# Self-Test: Reading the Interface of a Nanobody Against a DPANN Nuclease-Like Domain

## The target and its site

The target is a Phage-Barnase-EndoU-ColicinE5/D-RelE like nuclease 3 domain-containing protein from the DPANN group; the sequence shown may be only one domain of it.

Target sequence: MGIIFEVIDKINRKIHLSMERWSHIRQHHPNVEYSEEVRETLLHPDKIIMDEREGVENCFKYFKHKNQKSRFLKVVVRFLNTNGFVLSAHFVRDIR

The binder is a nanobody (VHH) of 112 residues, numbered sequentially along the chain rather than by an antibody scheme.

Starting binder sequence: EVQLVESGGGLVQAGGSLRLSCVASGITLSKHFMAWYRQPPGNERDWVATIYKDRTGYADSVKGRFTVSRDNAKNTLYLQMNSLEPEDTATYYCWDRQDNIWGQGTLVTVSS

Structure prediction before any mutation:
């Protein structure tokens, strides 16, 4: 099982991005160019919206230098207790 | 606009207790992932406790001594601090994690 990164968020929870999930993100959302964009969103989100799905959080961060209209990276994380993993990430125009 | 206002800080002797309050406006606290942080003099801010719905979490250094709670009718977050130690001396902050909004803090000084 390959891991691109593991971070500890501001409330002391582990979150990892697997190679499998990163490949999925790259395939479906090629404008998410760097896994570091995902990592930065987890560490320094501008806003977090709790998802209807239990244990799922949507983290958003603005990337002002992206050459595109959709500049908020939305990172979807699923937590099982204090362990989380990235489900997906893609850019959106607005935080919803 | 979201505002968080902490209160209840002060000077307390080691072994004592203190209850901090964080009154919120512009949000409904029961719907938000809220946290307490503290900044000891000359140090970085450290996470203390979290509360979301019926779930709570605590830093190891305060577990068993501190309790986070919420009064939904008053839209107020609390931190009950028992068995205080000089190392608990810090400015305590209320944090709305979802909106990334901080209060201005309330100072707790624990004397030996």
């Amino acid at each position: 099982m390959g891991i691109i990164f593991e971070v500890i968020d501001k409330i002391n929870r582990k979150i990892h991005l697997s190679m499998e999930r990163w490949s999925h993100i790259r395939q479906h959302h090629p404008n998410v160019e760097y896994s570091e964009e995902v990592r930065e969103t987890l560490l320094h989100p501008d806003k977090i919206i709790m998802d209807e799905r239990e244990g799922v959080e949507n983290c958003f961060k603005y990337f002002k230098h992206k050459n595109q209209k959709s500049r908020f990276l939305k990172v979807v994380v699923r937590f099982l207790n204090t362990n989380g993993f990235v489900l997906s990430a893609h850019f959106v125009r607005d935080i919803r | 606009e979201v505002q968080l206002v902490e209160s209840g800080g002060g000077l307390v002797q080691a072994g004592g207790s203190l209850r901090l309050s964080c009154v919120a406006s512009g949000i409904t606290l029961s719907k938000h992932f809220m946290a307490w942080y503290r900044q000891p003099p000359g140090n970085e801010r450290d996470w203390v406790a979290t509360i979301y719905k019926d779930r709570t979490g605590y830093a190891d250094s305060v577990k068993g001594r501190f309790t986070v709670s919420r009064d939904n009718a008053k839209n107020t977050l609390y931190l009950q601090m028992n068995s205080l130690e000089p190392e608990d001396t810090a400015t305590y902050y209320c944090w709305d994690r979802q909106d990334n909004i901080w209060g201005q803090g309330t100072l707790v000084t624990v004397s030996s």

Every structure and every outcome here is computed by a prediction model; no assay has measured any of this binding.

The site on the target has a greasy centre, formed by I11 in a loop and I48 and M50 in strands. Charged residues surround it: K10, R13, K47, E54 and E57. In the starting model, binder F33 (CDR1) covers I11 and M50, and Y52 (CDR2) covers M50. In CDR3, W95 lies against K10, Q98 pairs backbone to backbone with I48, and D99 forms a salt bridge with K47. R97 bridges to E57 but sits close to R13, which has the same charge. From the framework, Y37 hydrogen-bonds to the backbone of K10 and W47 rests on I11 and N12.

## F33Y/Y52F

Q: Does F33Y/Y52F disrupt the binder's association with the target?

A: Yes, association is predicted to be disrupted. In the parent sequence, F33 covers target I11 and M50, while Y52 covers M50. The model does not place either new side chain reliably, so the contacts cannot explain the drop, and nothing here says which change is responsible. The parent sequence stays as it was.

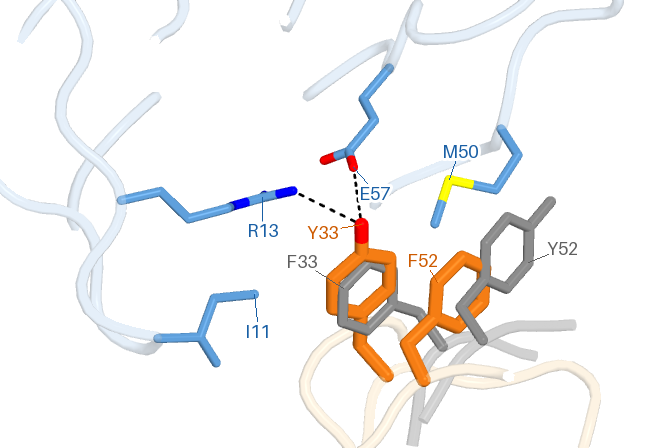
Close-up of F33Y/Y52F with target residues I11, R13, M50 and E57; the old side chains are gray, the new ones orange and the target's residues blue. Only one of the repeated predictions is pictured each time, with dashes for its possible hydrogen bonds; a bond that most other predictions lack is treated as absent in the text.

## F33Y/R97Y

Q: Should I prioritize F33Y/R97Y when choosing which binders to make?

A: Yes, prioritize it; binding is predicted to rise. Y33 keeps the contact with target I11 and M50 and adds hydrogen bonds to R13 and E57. Y97 gives up R97's salt bridge with E57, but it touches I11, P45 and I48 and hydrogen-bonds to D9. Removing a positive charge from beside R13 probably helps, though the two changes are not separated. This mutant becomes the parent sequence.

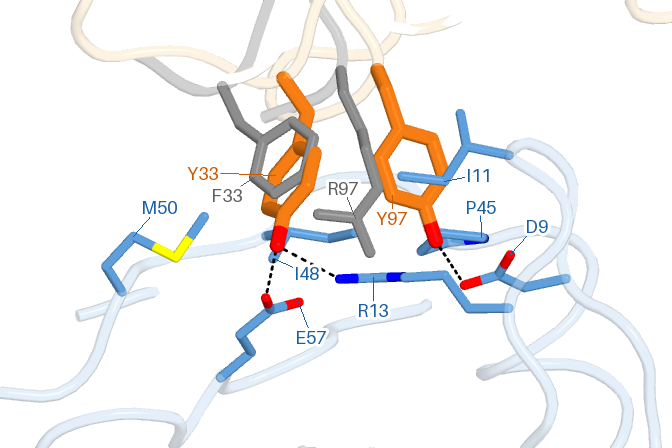
Close-up of R97Y and F33Y with target residues D9, I11, R13, P45, I48, M50 and E57.

## D99E/N100D

Q: Would you expect D99E/N100D to destabilise the binder–target complex?

A: Yes, the complex is predicted to be strongly destabilised. Both residues are in CDR3. D99 holds target K47 through a salt bridge, and N100 makes only marginal contact with P45 and D46. Neither replacement is placed with confidence. One possible reason is that N100D puts a second negative charge near D46, but the pair cannot be untangled. The parent sequence is kept.

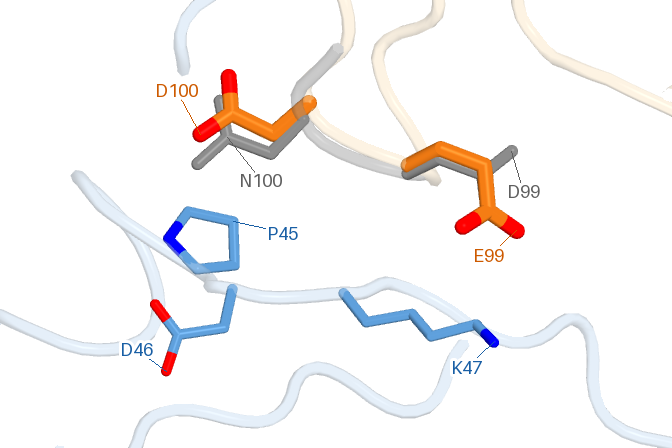
Close-up of D99E and N100D with target residues P45, D46 and K47.

## Y33E

Q: Does Y33E confer improved recognition of the target?

A: No, recognition is predicted to worsen by a wide margin. This is a single change, so the loss belongs to position 33. Y33 rests on target I11 and M50 and hydrogen-bonds to R13 and E57. E33 has no reliable modelled position, but swapping an aromatic ring for an acid near a greasy patch and E57 is a plausible cause. Y33 stays in the parent sequence.

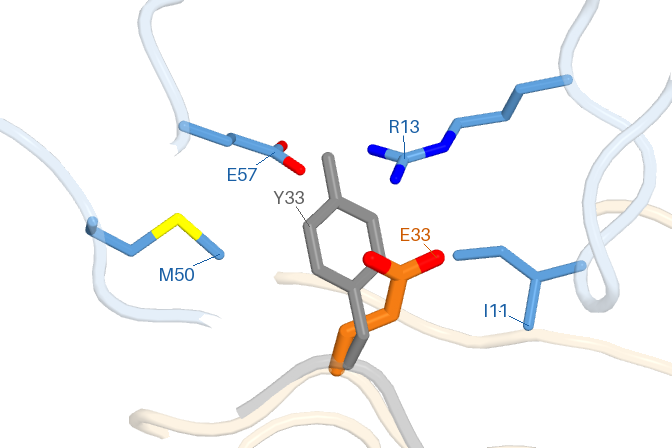
Close-up of Y33E, laid onto the earlier design's pose, with target residues I11, R13, M50 and E57.

## Y97W/Q98N

Q: Imagine a version of this binder that differs from the parent sequence only by Y97W/Q98N. How would its affinity for the target compare?

A: Higher predicted affinity than the reference. W97 loses the hydrogen bond to target D9 but lies against D9, K10, I11, P45 and I48, a wider spread than Y97 had. N98 keeps the backbone pairing with I48, and its side chain adds a hydrogen bond to the backbone of I48, in place of Q98's contacts with I48 and M50. Tryptophan's larger aromatic surface likely contributes, but the changes are tested only together. Both carry forward in the new parent sequence.

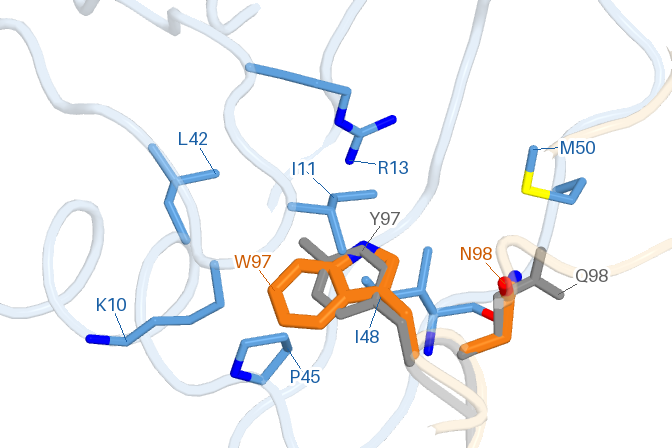
Close-up of Y97W and Q98N with target residues K10, I11, R13, L42, P45, I48 and M50.

## A35V

Q: Is binding to the target diminished in the A35V variant?

A: No; it is predicted to be enhanced. Position 35 is in CDR1, where A35 only grazes target I11. V35 makes full contact with it, and the extra greasy surface against a greasy residue is the likely reason. Nearby contacts shift too: Y33 now reaches E57 with its surface but leaves R13, Y37 gains K10, and T50 lets go of I11. As the only change, A35V earns the credit and joins the parent sequence.

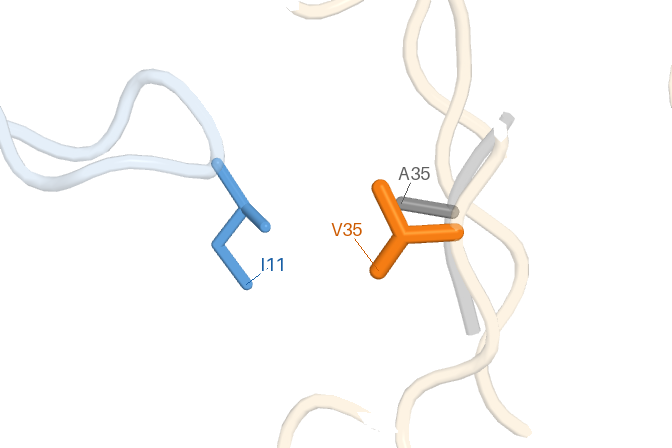
Close-up of A35V with target residue I11.

## Y33T

Q: Does Y33T disrupt the binder's association with the target?

A: Yes, association is predicted to be disrupted. Y33 covers target I11, M50 and E57 and hydrogen-bonds to R13 and E57. T33 merely brushes I11 and M50, and both hydrogen bonds are gone. The small side chain probably cannot cover the same area. The parent sequence keeps Y33.

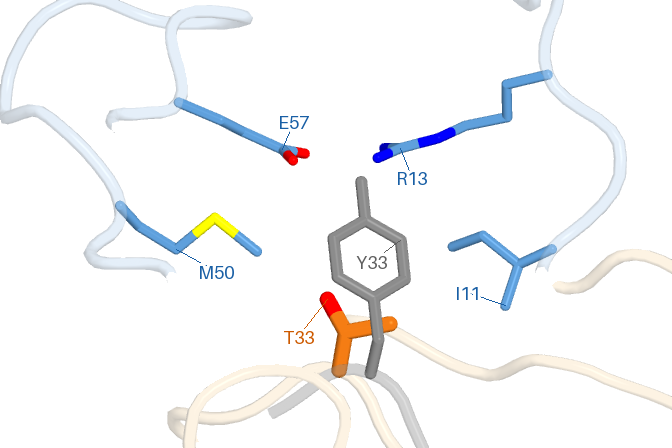
Close-up of Y33T with target residues I11, R13, M50 and E57.

## W97Y/D99N

Q: Should I prioritize W97Y/D99N when choosing which binders to make?

A: No particular reason; predicted binding is about the same. Y97 still touches target I11 and I48 but gives up K10 and P45. N99 replaces D99's salt bridge to K47 with a hydrogen bond to the same residue. Keeping a polar link to K47 may soften the loss of charge, although a gain from one change could also hide a cost from the other. The parent sequence does not change.

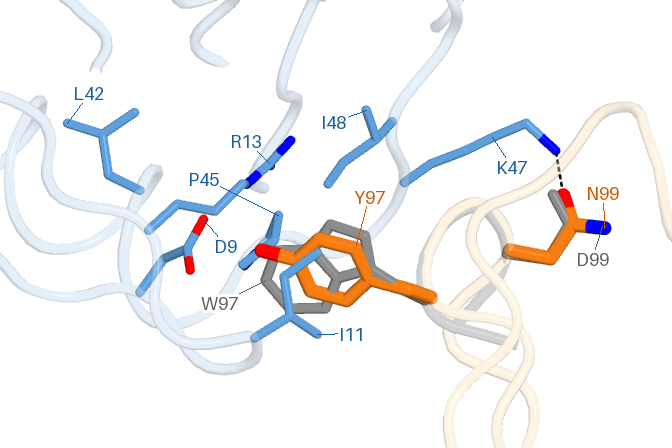
Close-up of W97Y and D99N with target residues D9, I11, R13, L42, P45, K47 and I48.

## R55I/N98R

Q: Would you expect R55I/N98R to destabilise the binder–target complex?

A: Yes, the complex is predicted to be strongly destabilised. In the current parent sequence, R55 (CDR2) has only a glancing contact with target N81. N98 is busier, pairing with I48 through its backbone and hydrogen-bonding to the backbone of I48 through its side chain. Neither new residue is modelled confidently, so the contacts leave the cause open. The parent sequence stands.

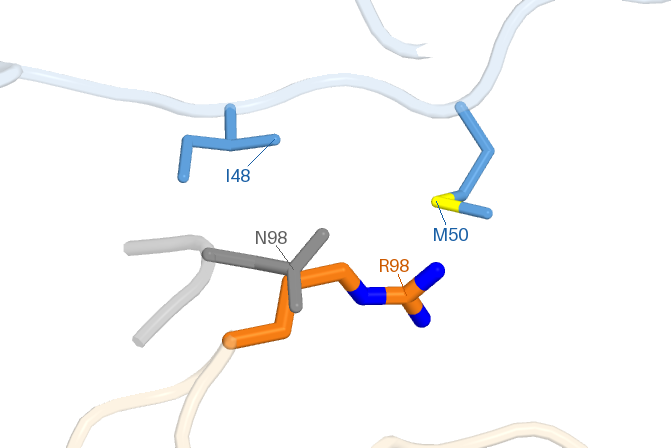
Close-up of N98R with target residues I48 and M50.

## R55Y/N98A

Q: Does R55Y/N98A confer improved recognition of the target?

A: No, recognition is predicted to worsen sharply. Y55 gains a contact with target T82. A98 keeps the backbone pairing with I48 and touches that residue, but alanine has no polar group to replace the side-chain hydrogen bond. Y37 also loses its surface contact with K10. The missing hydrogen bond is a reasonable suspect, not a proven one, because two changes came together. Neither is kept.

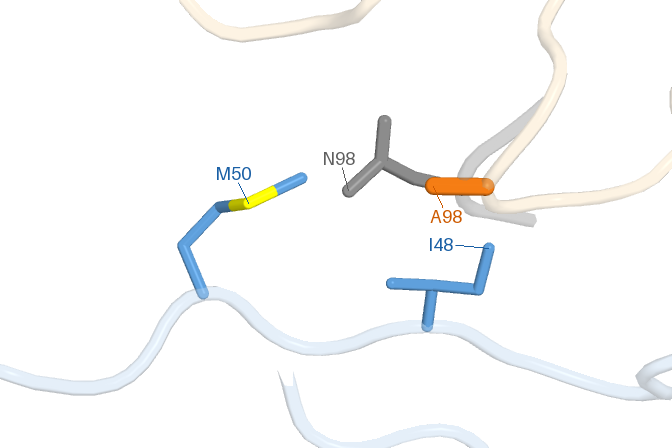
Close-up of N98A with target residues I48 and M50.

## R55I/N100L

Q: Imagine a version of this binder that differs from the parent sequence only by R55I/N100L. How would its affinity for the target compare?

A: Comparable predicted affinity, roughly unchanged. I55 has no lasting contact with the target, and R55 had little to lose. L100 settles against target P45 and D46, where N100 had only a light touch, while Y37 loses its surface contact with K10. The gain and the loss may offset each other. R55I also appears in R55I/N98R, so its tolerance here shifts suspicion for that large drop towards N98R. The parent sequence remains.

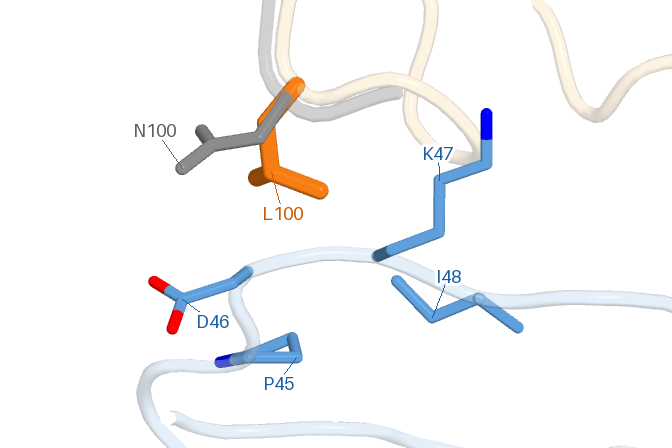
Close-up of N100L with target residues P45, D46, K47 and I48.

## W97Y/N98I

Q: Is binding to the target diminished in the W97Y/N98I variant?

A: Yes, it is predicted to be greatly diminished. Y97 keeps target I11 and I48 and gains a hydrogen bond to R13, but leaves K10 and P45. I98 touches I48 yet loses both the backbone pairing and the side-chain hydrogen bond. D99's salt bridge with K47 disappears as well. Isoleucine cannot supply N98's polar side-chain link, which probably matters, though W97Y may share the blame. The parent sequence is retained.

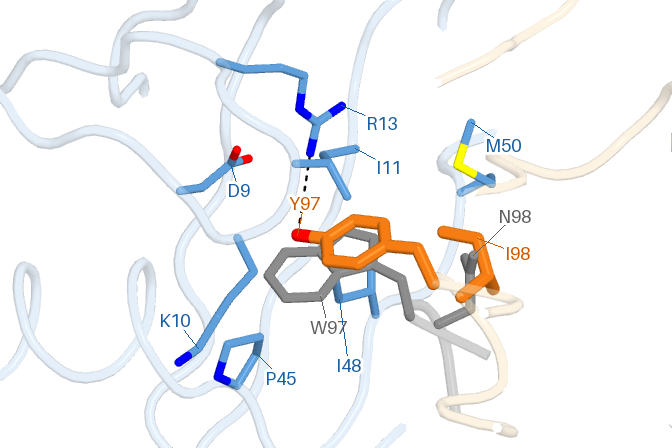
Close-up of W97Y and N98I with target residues D9, K10, I11, R13, P45, I48 and M50.

## Y33L

Q: Does Y33L disrupt the binder's association with the target?

A: Yes, association is predicted to be disrupted. L33 still covers target I11 and M50, but it loses E57 and the hydrogen bonds to R13 and E57. W97 also comes away from P45. Since the greasy contact survives, the likely shortfall is the polar half of tyrosine's role. Y33 remains in the parent sequence.

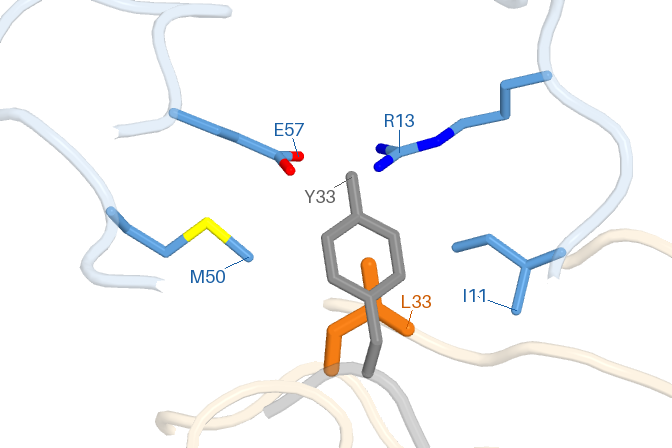
Close-up of Y33L with target residues I11, R13, M50 and E57.

## Y33R/W97L

Q: Should I prioritize Y33R/W97L when choosing which binders to make?

A: No, deprioritize it; binding is predicted to fall steeply. R33 covers target I11 and M50 and forms a salt bridge with E57, but its positive charge lies close to R13. L97 retains I11 and I48 while losing K10 and P45. Repulsion from R13 and the smaller residue at 97 could both contribute; the pair does not say how much. The parent sequence is unchanged.

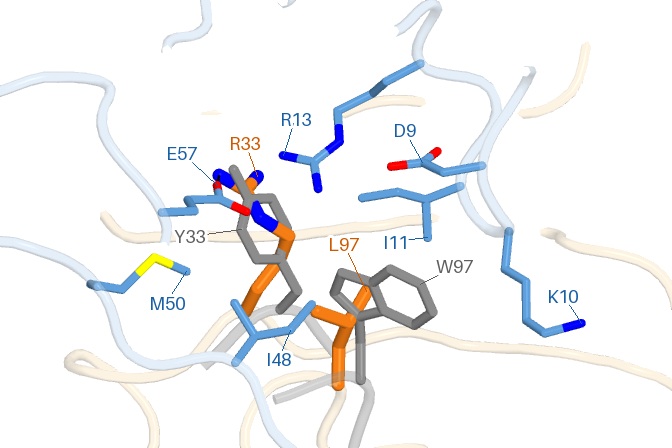
Close-up of Y33R and W97L with target residues D9, K10, I11, R13, I48, M50 and E57.

## W97Y/N98L

Q: Would you expect W97Y/N98L to destabilise the binder–target complex?

A: Yes, the complex is predicted to be destabilised. Y97 hydrogen-bonds to target D9 and touches I11 and I48, without K10 or P45. L98 keeps the backbone pairing with I48 and covers I48 and M50, but it cannot make N98's side-chain hydrogen bond. That loss is the likelier cause, since W97Y is tolerated alongside D99N. The parent sequence holds.

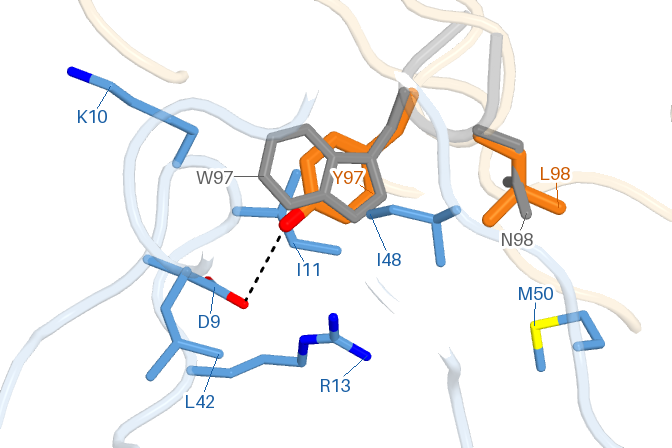
Close-up of W97Y and N98L with target residues D9, K10, I11, R13, L42, I48 and M50.

## Y33R/W95D

Q: Does Y33R/W95D confer improved recognition of the target?

A: No, recognition is predicted to worsen severely. R33 again pairs with target E57 while crowding R13. D95 makes no steady contact, so W95's cover over K10 is lost. W97 shifts onto R13 and E57 and away from P45. Losing a large aromatic surface at 95 probably hurts, but Y33R clouds the verdict. The parent sequence is carried on.

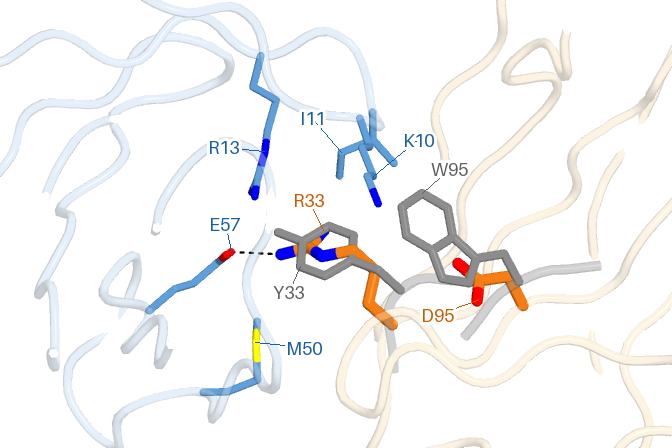
Close-up of Y33R and W95D with target residues K10, I11, R13, M50 and E57.

## Y33R/D99S

Q: Imagine a version of this binder that differs from the parent sequence only by Y33R/D99S. How would its affinity for the target compare?

A: Much lower predicted affinity than the reference. Y33's contacts and D99's salt bridge with target K47 are both put at risk, and the model places neither new side chain confidently. Serine lacks the charge to replace that bridge, which may matter, but the result cannot be divided between the changes. The parent sequence is not replaced.

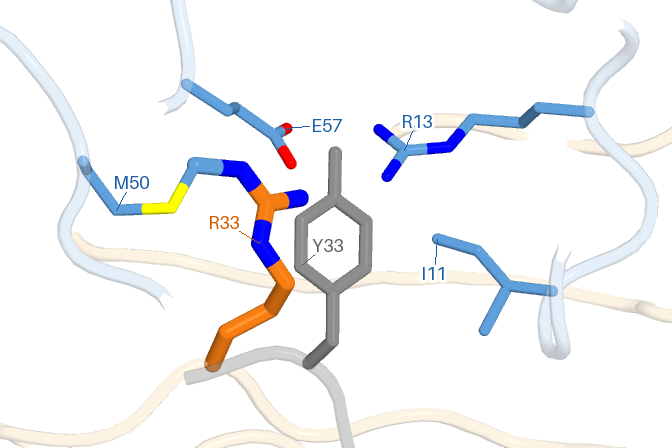
Close-up of Y33R with target residues I11, R13, M50 and E57.

## The best design

The overall best is the parent sequence set by A35V. It differs from the start by F33Y, A35V, R97W and Q98N, and its predicted binding is far better.

Final binder sequence: EVQLVESGGGLVQAGGSLRLSCVASGITLSKHYMVWYRQPPGNERDWVATIYKDRTGYADSVKGRFTVSRDNAKNTLYLQMNSLEPEDTATYYCWDWNDNIWGQGTLVTVSS

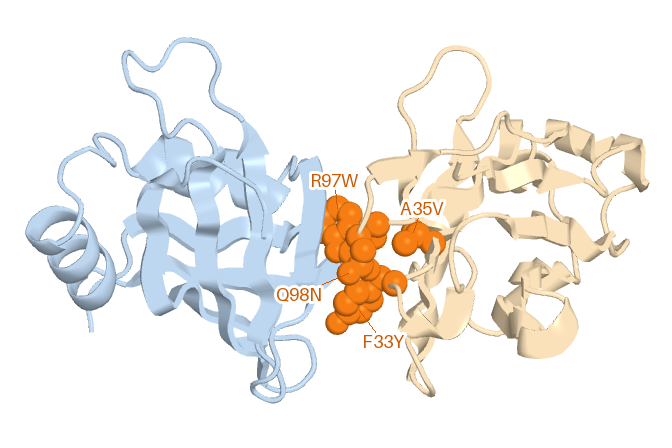
The whole final complex, with the target pale blue, the binder pale orange and the side chains that differ from the start shown as orange spheres.

## What this target wants from a binder

The predictions favor a binder that covers the greasy centre around target I11, I48 and M50 and also satisfies the polar residues at its edge. Position 33 wants tyrosine, which does both jobs: threonine, leucine and glutamate each do worse as single changes, and arginine appears only in mutants that fall far behind. Position 35 favors valine over alanine, for its contact with I11.

Position 97 suits a broad aromatic. Tryptophan is in the best design, and tyrosine seems tolerable in some company; leucine is tested only beside Y33R. Position 98 favors asparagine, whose side chain hydrogen-bonds to the backbone of I48. Arginine, alanine, isoleucine and leucine all accompany losses there, though always with a second change. Position 99 should keep a polar link to K47: aspartate does so, and asparagine may.

W95 is best left in place over K10, though its one replacement comes with Y33R. Positions 55 and 100 look more forgiving, since R55I/N100L changes little, but an acid at 100, near D46, is a risk. Above all, avoid placing positive charge beside R13, and avoid trading N98's hydrogen bond for greasy contact alone.